# Exploring a nanobody's interface with a DUF4258 protein

The target is a DUF4258 domain-containing protein from the Patescibacteria group.

Target sequence: MKSFKYPKNSQDIVWTKNAKEKMRFYNLSESRLKKILFNPERKEKGIALGTIAVMQTTGSPKHPTEIWLMYQEINNKKKIIAVWRYPGKSPIPFDWGQTPETDLRKAA

Starting nanobody, numbered sequentially: DVQLQASGGGSVQAGGSLRLSCVASQNIFLIDFLGWYRQVPGSQRERVALIIAPIASYAGSVEGRFTISRDNAKNSIYLQMNNLKPEDSAVYYCRAMFGGFYWGQGTQVTVSS

In silico complex, binder last:
Amino acid sequence: MKSFKYPKNSQDIVWTKNAKEKMRFYNLSESRLKKILFNPERKEKGIALGTIAVMQTTGSPKHPTEIWLMYQEINNKKKIIAVWRYPGKSPIPFDWGQTPETDLRKAA
Amino acid sequence: DVQLQASGGGSVQAGGSLRLSCVASQNIFLIDFLGWYRQVPGSQRERVALIIAPIASYAGSVEGRFTISRDNAKNSIYLQMNNLKPEDSAVYYCRAMFGGFYWGQGTQVTVSS
């Protein structure tokens, strides 16, 4: 029998249903994602207001891939919203499209 | 590869409504994120709305007027556009991220005064 070990919520991290499903789909362990979360190679503004996206590279120099998480910081916790793999090297910054005006004026 | 087919564009007067549809070739519950972008000639494509379940994100200029939704059974996302303004005129594209980014073909929306 093969089973995937789903992460448990802690005082620091909340794992959404979407994040857990993608962890299973991409075969990404809690330990692997925590490494990225606390030691990211890149840290960027996420696609949704108030979100942060972080990543590390994986694979080989000839066949690089990336592992990404997107989270919100809520009440001193990181709520993990999305988890994905990106083939090759993603652009810098990640190609979310042009930032909406509201995101640019979020302090208003 | 993910193939995306957008439809539902057309011409309406200001204040009117349109509903865009985008059908995906893959099960959309496996797709990492889905969204709508628009482009006016001479400009870059700008993000209009995005779903990363369970959250949706909107450009400030359309918030309160546009609603993005998904229907997993039909492998579709929708953009309900209400209270349309002339500045909403553009070619609208759906976009998916699943092992890379994929664009649908555009559908023209024209809003007249």

All structures and outcomes here are computed predictions, not laboratory measurements.

## Aspartate 32 to phenylalanine, isoleucine 55 to glutamate

In the binder's CDR1 loop, Asp32 forms a salt bridge with target Lys22, hydrogen-bonds to Tyr26 and rests against Trp84. Ile55, in CDR2, contacts target Ile81. True or false: with both substitutions, predicted binding falls below that of the starting template.

Result: True, far below. No reliable pose emerges. Losing the salt bridge or putting charge beside Ile81 could be responsible.

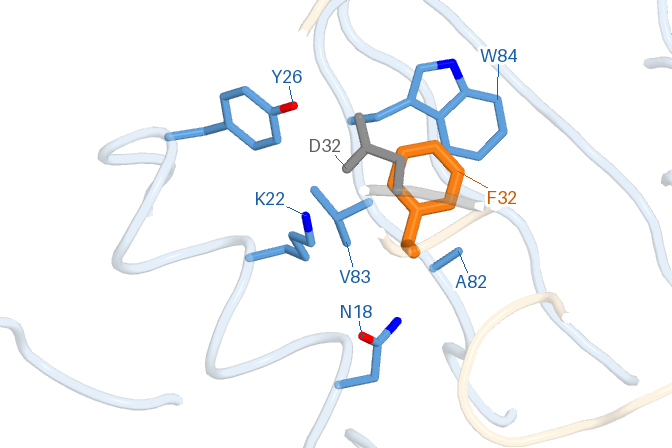
Aspartate 32 to phenylalanine, overlaid on the earlier pose, with the old side chain gray, the new orange, and target residues including Lys22, Tyr26 and Trp84 blue. In every panel, a dashed line is a polar contact in that particular model; the discussion ignores those that don't recur across predictions.

## Phenylalanine 33 to leucine, leucine 50 to phenylalanine

CDR1's Phe33 lies against target Trp96, and CDR2's Leu50 against target Ile47. Is this variant's predicted binding stronger or weaker?

Result: Weaker. Both positions keep their partners, but the pose shifts and binder Arg47 meets target Gly97. Redistributing bulk may spoil the fit.

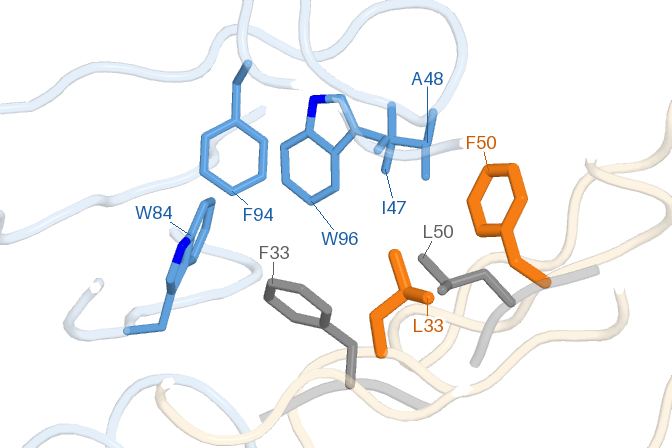
Phenylalanine 33 to leucine and leucine 50 to phenylalanine, with target Ile47, Trp84 and Trp96.

## Alanine 59 to glycine

CDR2's Ala59 has no consistent target contact. Suppose glycine replaces it: is a poorer binder predicted?

Result: No, one about as good, and the template stays. Glycine also finds no steady partner, so the methyl group seems dispensable here.

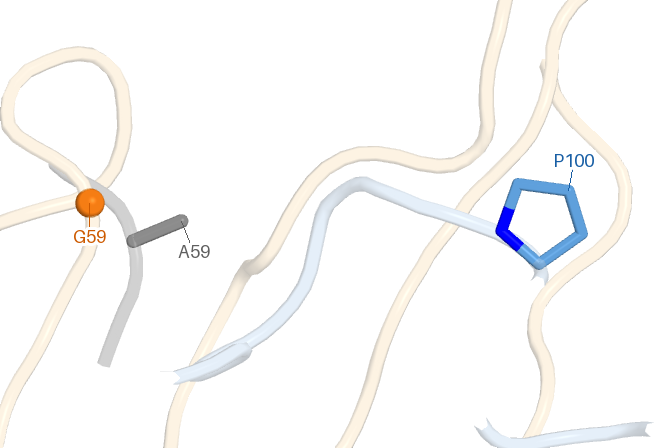
Alanine 59 to glycine, with target Pro100.

## Serine 57 to threonine, glycine 99 to methionine

CDR2's Ser57 grazes target Ile47, and CDR3's Gly99 grazes target Pro87. What outcome would you anticipate from these substitutions?

Result: An improvement in predicted binding, making this the template. Thr57 still brushes Ile47, while Met99 lightly reaches target Tyr26, Arg85 and Pro87. Binder Met97 loses its packing with target Trp84. Added nonpolar surface may help, though neither substitution can be credited alone.

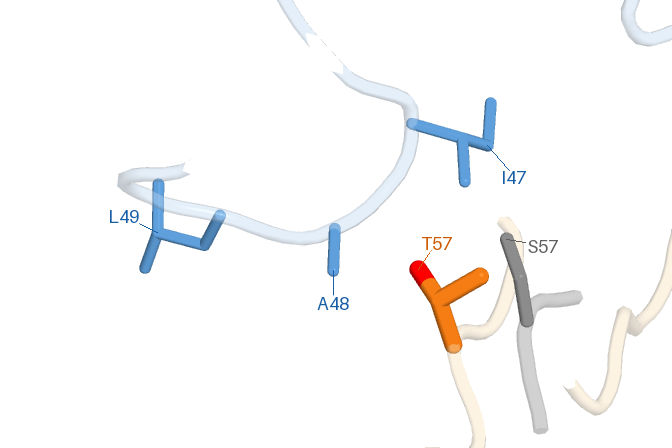
Serine 57 to threonine, with target Ile47, Ala48 and Leu49.

## Isoleucine 55 to methionine, threonine 57 to arginine

Binder Ile55 now sits against target Ala48 and Ile81, while binder Thr57 skims target Ile47. Would you keep this variant or drop it?

Result: Drop it; predicted binding suffers greatly. Met55 retains only Ile81, and Arg57 just reaches Ala48. Long, flexible side chains may suit this nonpolar patch less than compact, branched ones.

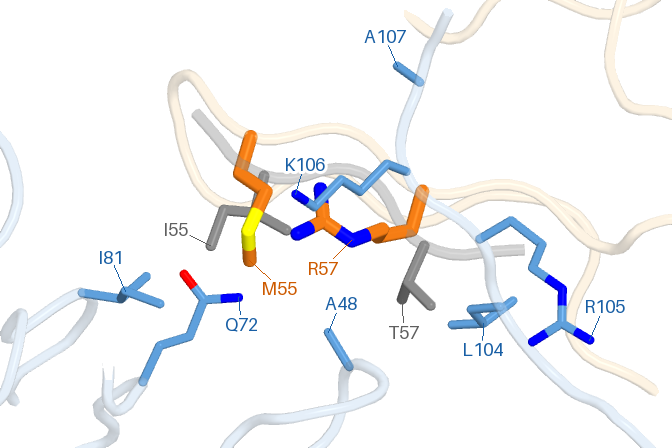
Isoleucine 55 to methionine and threonine 57 to arginine, with target Ala48, Ile81 and Leu104.

## Arginine 95 to leucine

CDR3's Arg95 forms a salt bridge with target Asp95 and hydrogen-bonds to the target backbone at Asp95 and Trp96. Is the leucine variant predicted to be a poorer binder?

Result: No, an equivalent one, and the template keeps arginine. Leu95 only grazes target Trp96 and Gly97. New contacts may compensate: binder Tyr37 bonds to Gly97's backbone, while binder Met97 and Phe101 meet target Trp84 and Trp96, respectively.

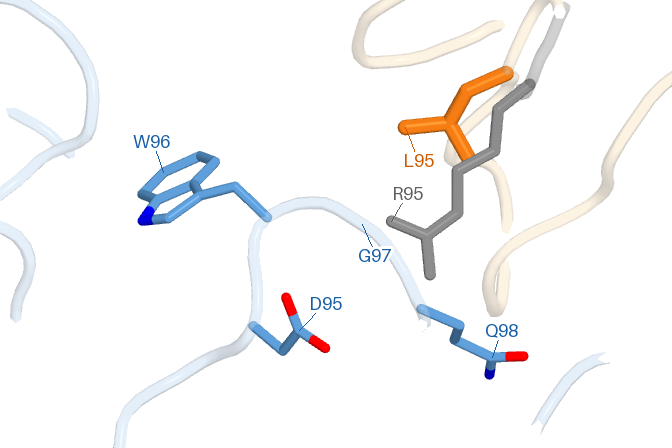
Arginine 95 to leucine, with target Asp95, Trp96 and Gly97.

## Phenylalanine 29 to isoleucine

CDR1's Phe29 makes only glancing contact with target Lys22. True or false: with isoleucine, the binder is expected to bind less well than the template.

Result: False; it is predicted to bind better and becomes the template. Ile29's contact is equally slight and does not explain the gain. The pose shifts and binder Met99 settles against target Pro87, suggesting an indirect effect.

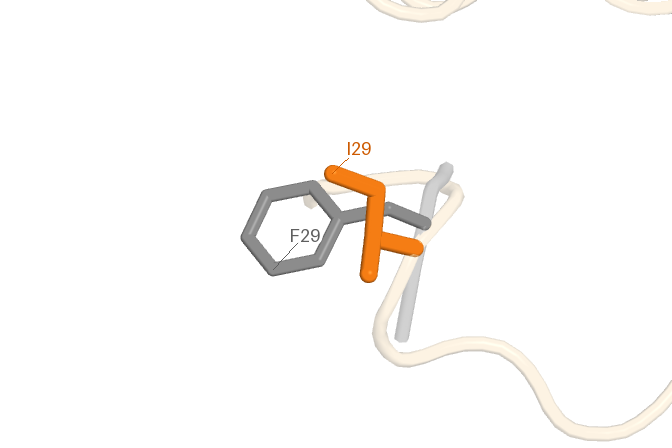
Phenylalanine 29 to isoleucine, with no target residue near enough to draw.

## Isoleucine 52 to leucine, isoleucine 55 to valine

In CDR2, Ile52 leans on target Ile47, and Ile55 on target Ile81. Which word fits this variant's predicted binding: stronger or weaker?

Result: Stronger, and it becomes the template. Leu52 meets target Ile81 and Ala82, and Val55 meets target Leu104. Binder Phe33 gains target Ile47, binder Arg47 gains target Gln98, and binder Thr57 hydrogen-bonds to target Thr102. Together, these small changes in shape seem to seat the loop better.

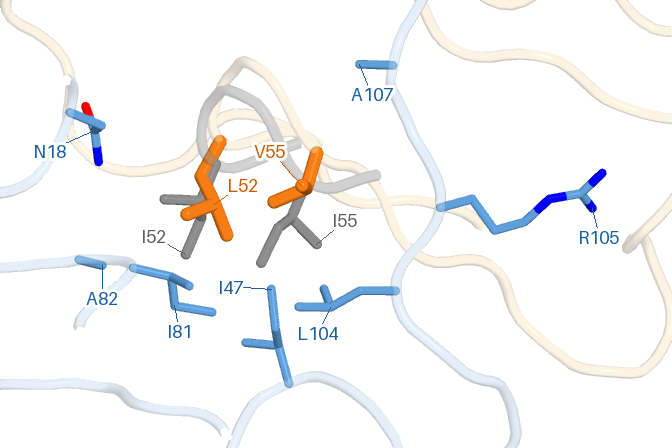
Isoleucine 52 to leucine and isoleucine 55 to valine, with target Ile47, Ile81, Ala82 and Leu104.

## Phenylalanine 33 to glutamine, alanine 56 to lysine

Binder Phe33 now nestles among target Ile47, Met70, Ala82, Trp84 and Trp96. CDR2's Ala56 shares a backbone hydrogen bond with target Arg105 and touches Ala107. Suppose both are substituted: is a poorer binder predicted?

Result: Yes, a far poorer one. The pose shifts, Gln33 keeps only Trp96, and Lys56 has no lasting partner. A polar amide probably suits the hydrophobic pocket poorly, and Arg105 may repel lysine.

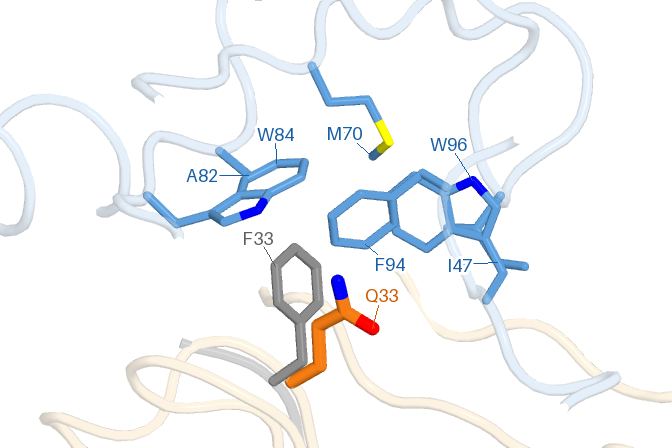
Phenylalanine 33 to glutamine, with target Ile47, Met70, Trp84 and Trp96.

## Phenylalanine 101 to tryptophan

CDR3's Phe101 rests against target Tyr86, Phe94 and Asp95. If you tried tryptophan, what would you anticipate?

Result: A steep decline in predicted binding. Trp101 contacts target Trp96 and Gly97 instead, and binder Phe33 loses target Ile47, Met70 and Ala82 as the pose shifts. The larger ring apparently cannot fit the original site.

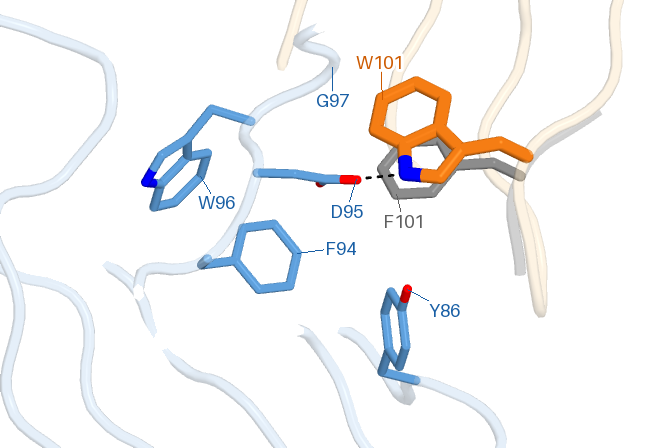
Phenylalanine 101 to tryptophan, with target Tyr86, Phe94 and Trp96.

## Isoleucine 31 to phenylalanine, alanine 59 to leucine

CDR1's Ile31 brushes target Lys22, and binder Ala59 now skims target Gln98, Glu101 and Thr102. Is this variant one to keep or drop?

Result: Drop it; modelled binding suffers badly. Phe31 makes a backbone hydrogen bond to Lys22, but Leu59 has no stable contact. Binder Phe33 loses target Ala82, and binder Arg47 loses target Gln98. Extra bulk at either position may disturb nearby packing.

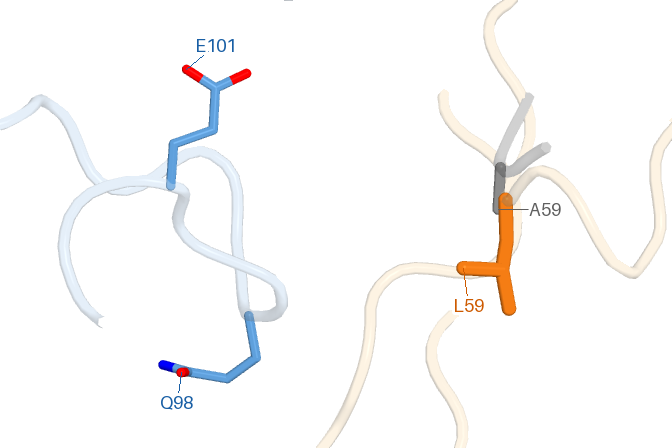
Alanine 59 to leucine, with target Gln98 and Glu101.

## Phenylalanine 33 to tryptophan

Binder Phe33 occupies the pocket of target Ile47, Met70, Ala82, Trp84 and Trp96. Is the tryptophan variant predicted to bind more poorly than the template?

Result: Yes, much more poorly. In a shifted pose, Trp33 touches only target Trp84, Phe94 and Trp96, and binder Tyr37 loses its hold on Trp96. Tryptophan is probably too large for the pocket.

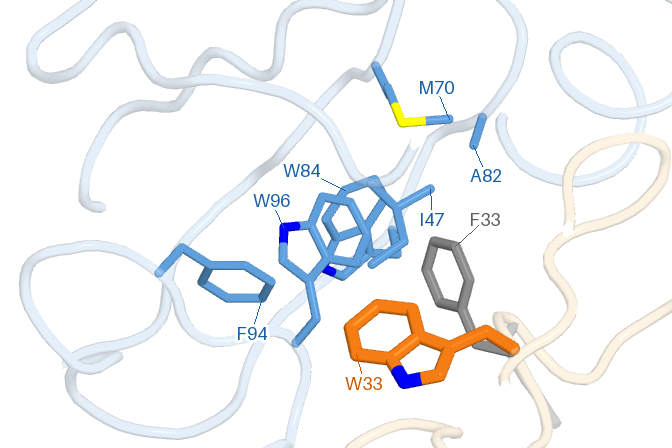
Phenylalanine 33 to tryptophan, with target Met70, Trp84, Phe94 and Trp96.

## Glycine 100 to arginine, phenylalanine 101 to aspartate

CDR3's Gly100 lightly touches target Tyr86 and Pro87, while its neighbour Phe101 contacts target Tyr86, Phe94 and Asp95. True or false: this variant's predicted binding falls short of the template's.

Result: True, by a wide margin. The pose shifts, Arg100 merely grazes Pro87, and Asp101 has no steady partner. Aspartate cannot replace aromatic packing and may be repelled by Asp95, though arginine could also contribute.

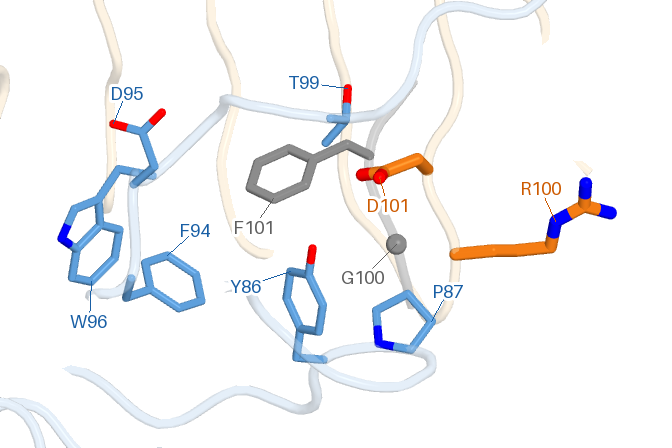
Glycine 100 to arginine and phenylalanine 101 to aspartate, with target Tyr86, Pro87, Phe94 and Asp95.

## Aspartate 32 to leucine

Binder Asp32 still pairs with target Lys22, hydrogen-bonds to Tyr26 and touches Trp84. With leucine, is computed binding stronger or weaker?

Result: Much weaker. Leu32 makes no consistent contact, and binder Phe33 loses target Met70 and Ala82. Leucine has a similar shape, so the missing carboxylate is the likely cause.

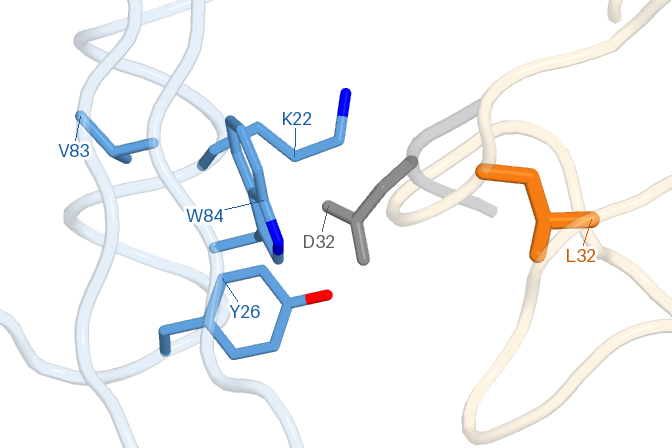
Aspartate 32 to leucine, with target Lys22, Tyr26 and Trp84.

## Phenylalanine 33 to isoleucine, proline 54 to leucine

Binder Phe33 fills its hydrophobic pocket, and CDR2's Pro54 hydrogen-bonds backbone to backbone with target Ala107. Suppose both substitutions are present: would predicted binding be poorer?

Result: Yes, far poorer. The binder shifts, Ile33 contacts only target Phe94, and Leu54 loses the backbone bond. Isoleucine may underfill the pocket, and removing proline may loosen the loop.

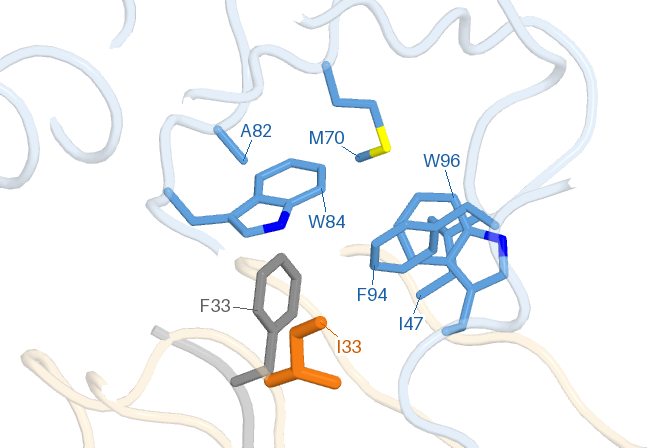
Phenylalanine 33 to isoleucine, with target Trp84, Phe94 and Trp96.

## Isoleucine 31 to glutamine, phenylalanine 33 to tryptophan

Binder Ile31 just reaches target Lys22, while binder Phe33 spans the pocket from target Ile47 to Trp96. What outcome would you anticipate for this pair?

Result: A large decline in predicted binding. Gln31 still grazes Lys22, and Trp33 meets only target Phe94 and Trp96 in a shifted pose. Tryptophan alone fares similarly, so it probably accounts for the loss.

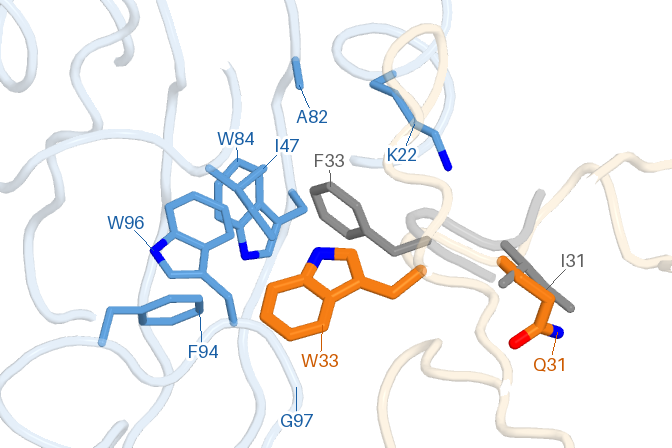
Isoleucine 31 to glutamine and phenylalanine 33 to tryptophan, with target Lys22, Phe94 and Trp96.

## What this target wants from a binder

The best design carries phenylalanine 29 to isoleucine, isoleucine 52 to leucine, isoleucine 55 to valine, serine 57 to threonine and glycine 99 to methionine. It is predicted to bind far better than the start, with a confidently modelled interface.

Final sequence: DVQLQASGGGSVQAGGSLRLSCVASQNIILIDFLGWYRQVPGSQRERVALILAPVATYAGSVEGRFTISRDNAKNSIYLQMNNLKPEDSAVYYCRAMFMGFYWGQGTQVTVSS

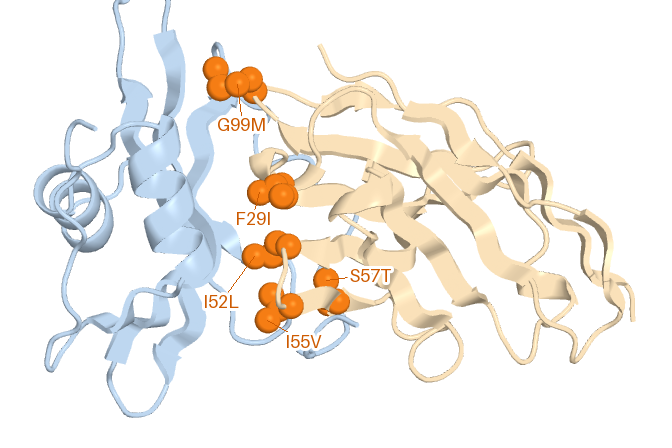
The final complex, with the target pale blue, the binder pale orange and the substituted side chains as orange spheres.

The predictions favor three binder anchors: aspartate at 32 for target Lys22 and Tyr26, phenylalanine at 33 for the hydrophobic pocket, and phenylalanine at 101 for target Tyr86 and Phe94. The salt bridge from binder Arg95 appears replaceable.

Around these anchors, they favor binder Ile29 and two pairs tested only together: Leu52 with Val55, and Thr57 with Met99. Modestly sized, uncharged side chains seem to suit CDR2, whose backbone bonds to target Thr102, Arg105 and Ala107.

They disfavor a hydrophobic residue at 32 and tryptophan at 33 or 101. Less certainly, since these substitutions come in pairs, they also argue against nonaromatic residues at 33, charge at 55 to 57 or 100 to 101, and added bulk at 31 or 59.